Reading substitutions in a nanobody designed against KdpE

The target is the transcriptional regulatory protein KdpE of Mycobacterium tuberculosis: MTLVLVIDDEPQILRALRINLTVRGYQVITASTGAGALRAAAEHPPDVVILDLGLPDMSGIDVLGGLRGWLTAPVIVLSARTDSSDKVQALDAGADDYVTKPFGMDEFLARLRAAVRRNTAAAELEQPVIETDSFTVDLAGKKVIKDGAEVHLTPTEWGMLEMLARNRGKLVGRGELLKEVWGPAYATETHYLRVYLAQLRRKLEDDPSHPKHLLTESGMGYRFEA

The starting nanobody, numbered sequentially along its chain: ELQLVESGGGLVQAGGSLTVSCAASGDISSYHILGWSRQAPGKERELVAEIFLLDSTNYADTVKGRFTISRDNAKNTLYLQMNSLKPEDTAMYYCAAFRFRPGLIYEHWGQGTQVTVSG

Modelled complex:
Amino acid sequence: MTLVLVIDDEPQILRALRINLTVRGYQVITASTGAGALRAAAEHPPDVVILDLGLPDMSGIDVLGGLRGWLTAPVIVLSARTDSSDKVQALDAGADDYVTKPFGMDEFLARLRAAVRRNTAAAELEQPVIETDSFTVDLAGKKVIKDGAEVHLTPTEWGMLEMLARNRGKLVGRGELLKEVWGPAYATETHYLRVYLAQLRRKLEDDPSHPKHLLTESGMGYRFEA
Amino acid sequence: ELQLVESGGGLVQAGGSLTVSCAASGDISSYHILGWSRQAPGKERELVAEIFLLDSTNYADTVKGRFTISRDNAKNTLYLQMNSLKPEDTAMYYCAAFRFRPGLIYEHWGQGTQVTVSG
């Protein structure tokens, strides 16, 4: 069942979209602020986002930027809009479509279906594969290829690599990584991170003593660079 | 784990200025929301100012035009410049950082720095 996040501070819009989407078999969650939207999307990652740019606490462009740090689902901007510069800014920030208020519900729903279809087709054609100079991470197949052969990773090694690779280019904090991979009881056991990072480097880096891809940010956490 | 330490609070006369700082133990440049909140005795904690990932800002109505939030990512430090201070600005000032990820919400708070405005 497709999960839709509707982000708009107008209660009438939220109610109308919730009703119309629910009767068509969508699950709907709503947020009326930008901070609330980022929280909701983190707690329940949506399959599609409907985003109003005029939010009370932050610009919708900031919400879009925050979501695009990790969310690949389609984002349809829904706005009262004033000029073409707002449309260009939203599309440049990563929006998939822009719909002007007031809108016809049937037209909107058709655009929503098209965005969902495009995303599904792209996902089926794309393999979420991350290539580096030293190895290749196949997120869909849950495997790693180095020098043409699959590298065996334990479930814990894979869990650490997967989280780093899904957040490639971004800092992943020590506590965050421990909690996600080992669970909340291990949130302060930073020794495990060093041991497992060393194991991953030995298996995957061309020179484990001078890593290019599995990087430590001293005192802060870890980063995967492709 | 990101740790936040506020400093720069103190006693200041009404109409004066003060800058409070928040030193982070790590990189703040990827946090979605950085901000200042305050709590006066007997009151609930209230938002003062926020700065977002793309450097847009939000201010409480009570401080607009008087307070300026800024950050220095190279020093991992968040600032609040407070001008034209009033006795009602007296409070414990807390910095906070929020980072959102699938299945995880990071929320970090400092221990606060006291700002007291006399007169």

Every structure and binding effect described here is computed, and none has been measured.

What happens when p.Ser56Tyr places an aromatic ring in the binder's CDR2?

Result: Predicted affinity decreases sharply. Ser56 hydrogen-bonds to target Asp62, whereas the tyrosine variant has no reliable placement on the target. Both side chains carry a hydroxyl, but tyrosine probably holds it too far out and needs too much room. The starting design remains the running best.

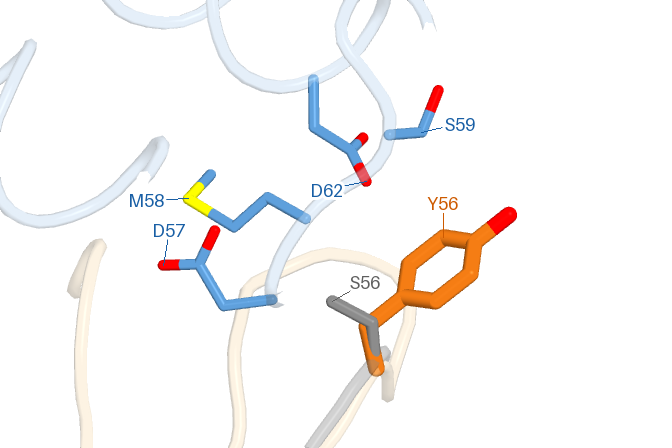
The p.Ser56Tyr site with target Asp57, Met58, Ser59 and Asp62, showing the old side chain in gray, the new in orange and target residues in blue. Only one of the repeated predictions is pictured each time, with dashes for its possible hydrogen bonds; the description keeps to bonds found in a majority of the models.

How does the binder respond to p.Tyr106Thr in CDR3?

Result: The calculation strongly favors this variant, which becomes the running best. Neither side chain keeps a steady contact with the target, but the binder shifts. Its Pro102 gains packing against target Pro45, while its His32 loses a hydrogen bond to target Gly66, and its Phe100 and Gly103 loosen their contacts with target Ala42. The smaller residue may act indirectly, letting the loop settle differently.

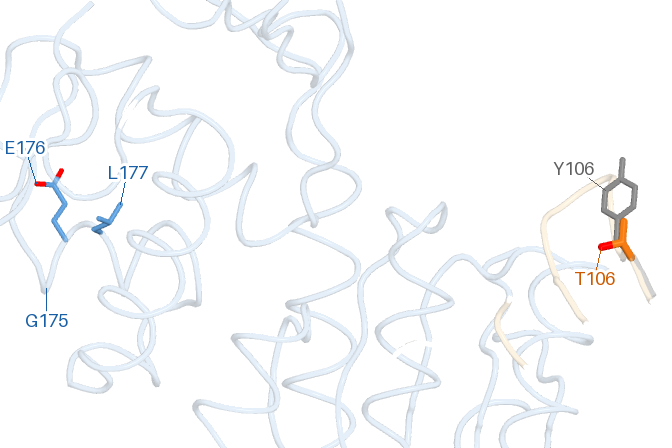
The p.Tyr106Thr site with target Gly175, Glu176 and Leu177.

With Thr106 carried forward, what does p.Asp55Gly do in CDR2?

Result: Predicted affinity is essentially unchanged, and the running best stands. Either residue only grazes target Asp62, so the side chain appears dispensable. Elsewhere, binder His32 regains its hydrogen bond, and target Arg39 trades packing with binder Ile105 for a salt bridge with binder Glu107.

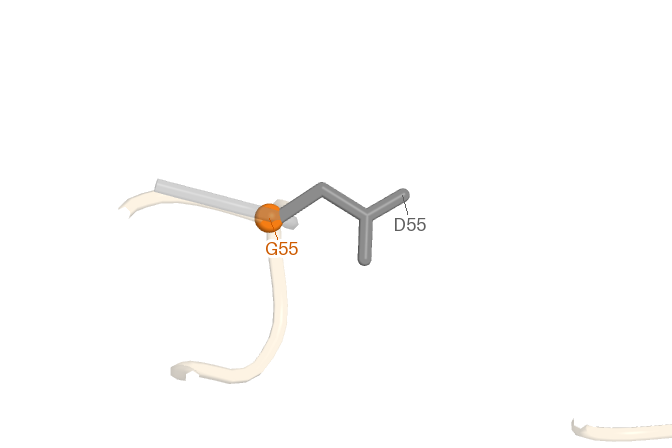
The p.Asp55Gly site, with no target residue near enough to draw.

What comes of pairing p.Arg99Trp with p.Gly103Phe in CDR3?

Result: The pair is heavily disfavored by the calculation. In the running best, Arg99 has no lasting target contact and Gly103 just brushes target Ala42. With both rings added, the binder cannot be placed with confidence. Crowding or lost loop flexibility could be responsible, but neither substitution can be singled out.

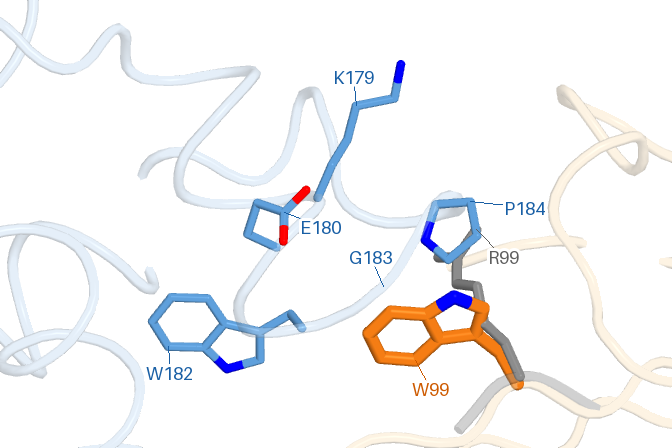
The p.Arg99Trp site with target Lys179, Glu180, Trp182, Gly183 and Pro184.

How does the combination of p.Phe100Trp and p.Glu107Arg fare?

Result: It is predicted to diminish binding greatly. Binder Phe100 rests against Leu38 and Arg39 on a target helix, and binder Glu107 lies at the edge of that arginine. The variant yields no dependable pose. Tryptophan may overfill the site, or the new positive charge may repel target Arg39.

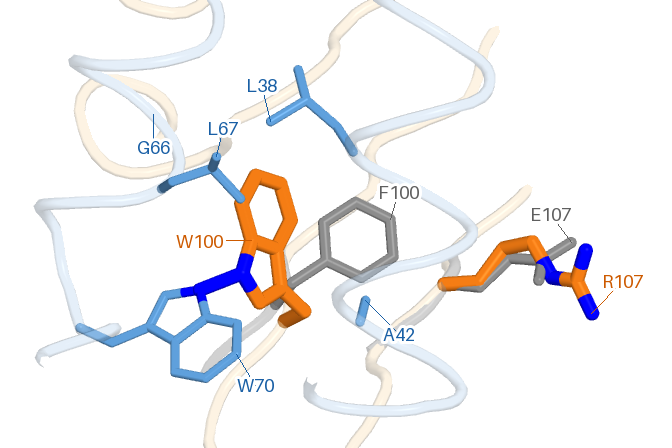
The p.Phe100Trp and p.Glu107Arg sites with target Leu38, Ala42, Gly66, Leu67 and Trp70.

What is the effect of p.Arg101His, also in CDR3?

Result: The calculation shows no clear preference, so Arg101 stays. The arginine hydrogen-bonds to the backbone of target Gly69 and lies against target Trp70. Histidine keeps the Trp70 contact, packs against target Trp182 and Tyr186, and bonds to the backbone of target Val181 and Trp182. Meanwhile, binder His32 and Phe52 lose packing with target Gly66 and Asp62, respectively, so gains and losses may cancel.

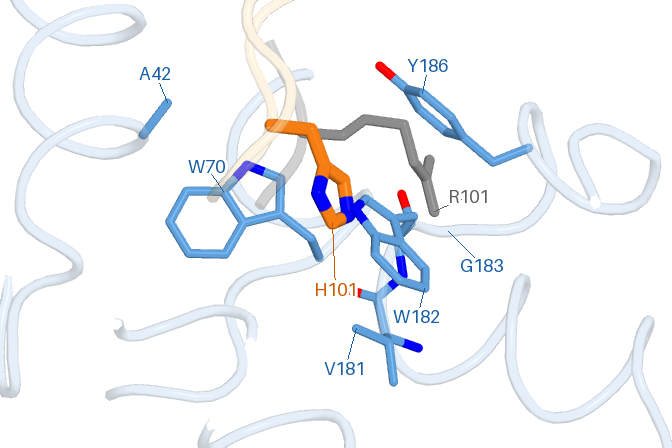
The p.Arg101His site with target Ala42, Trp70, Val181, Trp182 and Tyr186.

What if neighboring CDR3 residues change together, through p.Pro102Phe and p.Gly103Trp?

Result: Predicted affinity decreases steeply. Binder Pro102 nestles against target Pro45 and Trp70, with binder Gly103 skimming target Ala42, and the variant has no trustworthy pose. Proline restricts a backbone and glycine permits tight turns, so two large rings in their place plausibly disturb the loop's shape.

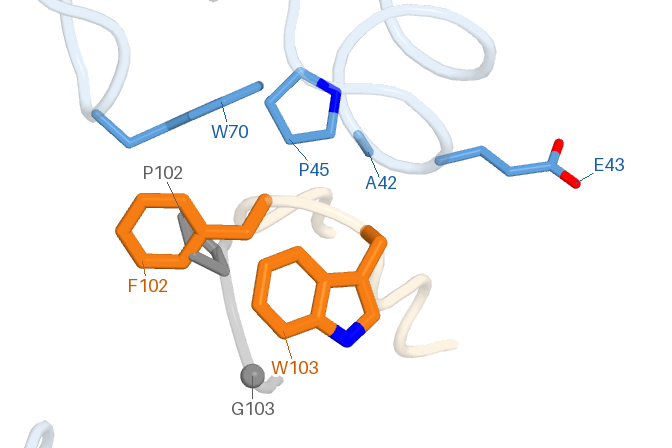
The p.Pro102Phe and p.Gly103Trp sites with target Ala42, Glu43, Pro45 and Trp70.

Where do the smaller side chains of p.Phe52Leu and p.Phe100Ala lead?

Result: This variant is strongly disfavored by the calculation. Binder Leu52 still reaches target Met58 and Asp62 but loses Asp57, while binder Ala100 keeps target Leu38 but loses Arg39. The binder shifts, bringing its Phe98 onto target Ala35 and Leu38 while its His32, Ile33 and Leu54 give up packing. One or both of the original rings probably help seat it.

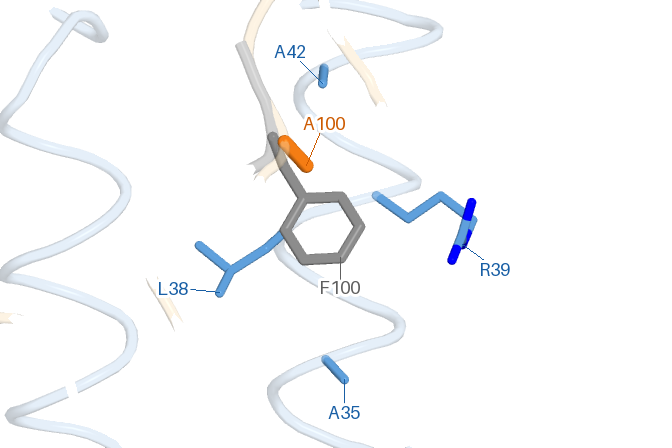
The p.Phe100Ala site with target Ala35, Leu38, Arg39 and Ala42.

What follows when p.Leu53Ile accompanies p.Asp55Gly?

Result: Together they are predicted to diminish binding. Binder Leu53 lightly touches target Asp62, Gly65 and Gly66. Ile53 makes a backbone hydrogen bond to that aspartate, which binder position 55 still only grazes, but binder Arg101 loses its packing against target Trp70. Since p.Asp55Gly alone is neutral, the isoleucine or the pairing is the likely cause.

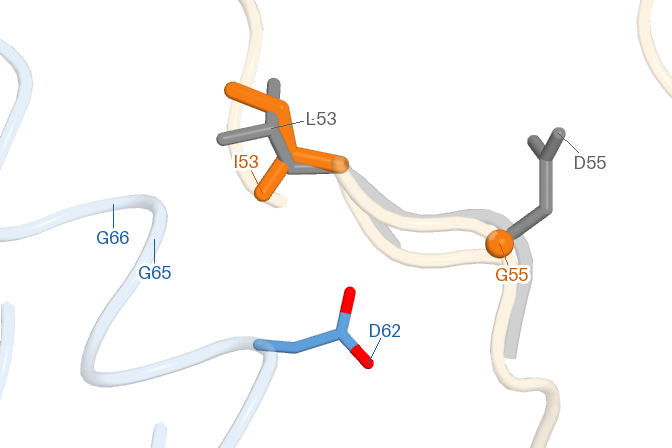
The p.Leu53Ile and p.Asp55Gly sites with target Asp62, Gly65 and Gly66.

How does p.Tyr31Asp in CDR1 affect the design?

Result: A large decrease in predicted affinity follows. Tyr31 has no steady partner on the target, yet the aspartate variant cannot be reliably positioned. The contacts do not explain this, though the ring might support the shape of the binder's own loops.

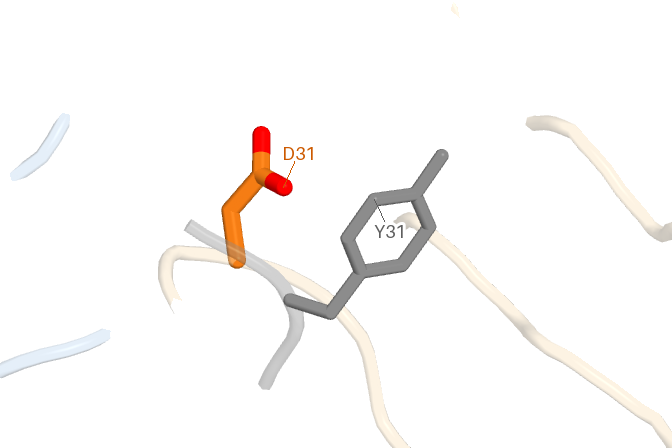
The p.Tyr31Asp site, with no target residue within drawing range.

What about p.His32Asn together with p.Asp55Gly?

Result: The calculation disfavors the pair. Binder His32 lies against target Leu38 and Gly66, whereas Asn32 reaches only Leu38. Binder Gly55 gains a backbone hydrogen bond to target Asp62, but binder Arg101 again comes away from target Trp70. With p.Asp55Gly neutral alone, the loss of histidine's broader packing is a plausible cause.

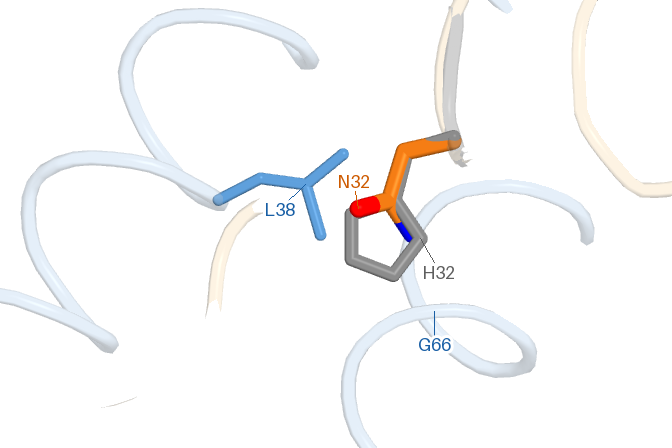
The p.His32Asn site with target Leu38 and Gly66.

What does exchanging a ring for a charge, p.Phe98Lys, do in CDR3?

Result: It is predicted to boost binding, and the variant becomes the running best. Neither residue steadily contacts the target, although binder Glu107 gains a salt bridge to target Arg39. That bridge also appears in the neutral p.Asp55Gly and p.Arg101His variants, so it may be only part of the explanation.

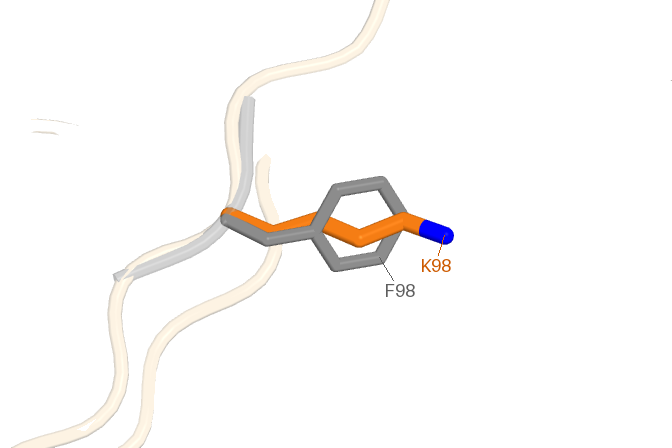
The p.Phe98Lys site, with no target residue close enough to show.

With Lys98 and Thr106 in place, how does p.Ile105Gln fare?

Result: Predicted affinity decreases, and Ile105 is retained. Isoleucine covers target Ala42 and Glu43, while glutamine reaches only Ala42, and the bridge from binder Glu107 to target Arg39 disappears. A branched nonpolar side chain seems better suited to the carbon atoms exposed along this helix.

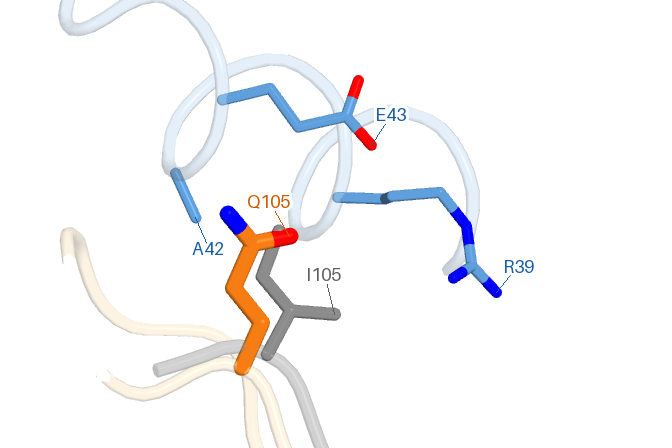
The p.Ile105Gln site with target Arg39, Ala42 and Glu43.

What happens when p.Asp55Gly is combined with p.Arg99Ser?

Result: Predicted affinity increases slightly, and both substitutions enter the running best. Binder position 55 still only brushes target Asp62, and position 99 has no steady target contact before or after. The contacts do not account for the small gain, and neither substitution is tested alone in this background.

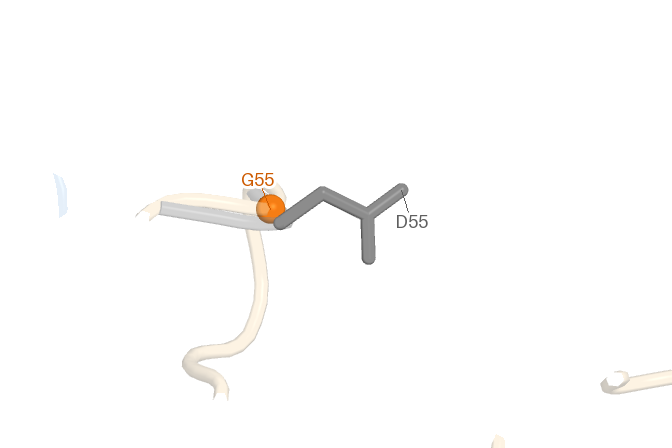
The p.Asp55Gly site in this variant, with no target residue near enough to draw.

The overall best design carries p.Asp55Gly, p.Phe98Lys, p.Arg99Ser and p.Tyr106Thr. The calculation strongly favors it over the start, with moderate confidence in the modelled interface. Its sequence is: ELQLVESGGGLVQAGGSLTVSCAASGDISSYHILGWSRQAPGKERELVAEIFLLGSTNYADTVKGRFTISRDNAKNTLYLQMNSLKPEDTAMYYCAAKSFRPGLITEHWGQGTQVTVSG

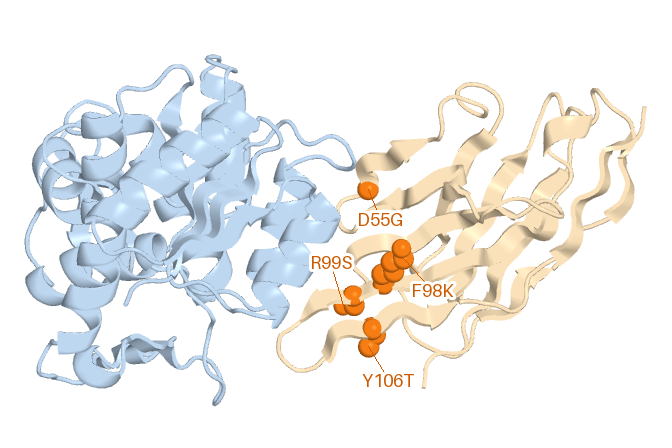
The whole final complex, with the target in pale blue, the binder in pale orange and side chains that differ from the start as orange spheres.

Against this target, the predictions favor nonpolar packing supported by well-placed hydrogen bonds. In CDR2, that means aromatic Phe52 over target Asp57, Met58 and Asp62, aliphatic Leu54 against target Ile61 and Asp62, and small, polar Ser56 bonding to that same aspartate. In CDR3, they favor Phe100 on target Leu38 and Arg39, Arg101 or histidine against target Trp70, compact Pro102 among target Ala42, Pro45 and Trp70, and hydrophobic Ile105 over target Ala42 and Glu43. In CDR1, His32 and Ile33 meet target Leu38 and Ala35. The preferences at binder positions 32, 52, 100, 102 and 103 rest on paired substitutions, and those at 33 and 54 on contacts alone.

The predictions argue against added bulk at binder position 56 or across 99 to 103, shrinking both interface phenylalanines, glutamine at 105 and aspartate at 31. The predicted gains come from positions with little or no direct target contact, chiefly Thr106 and then Lys98, so the favored approach is to preserve the contacting side chains and vary their neighbors.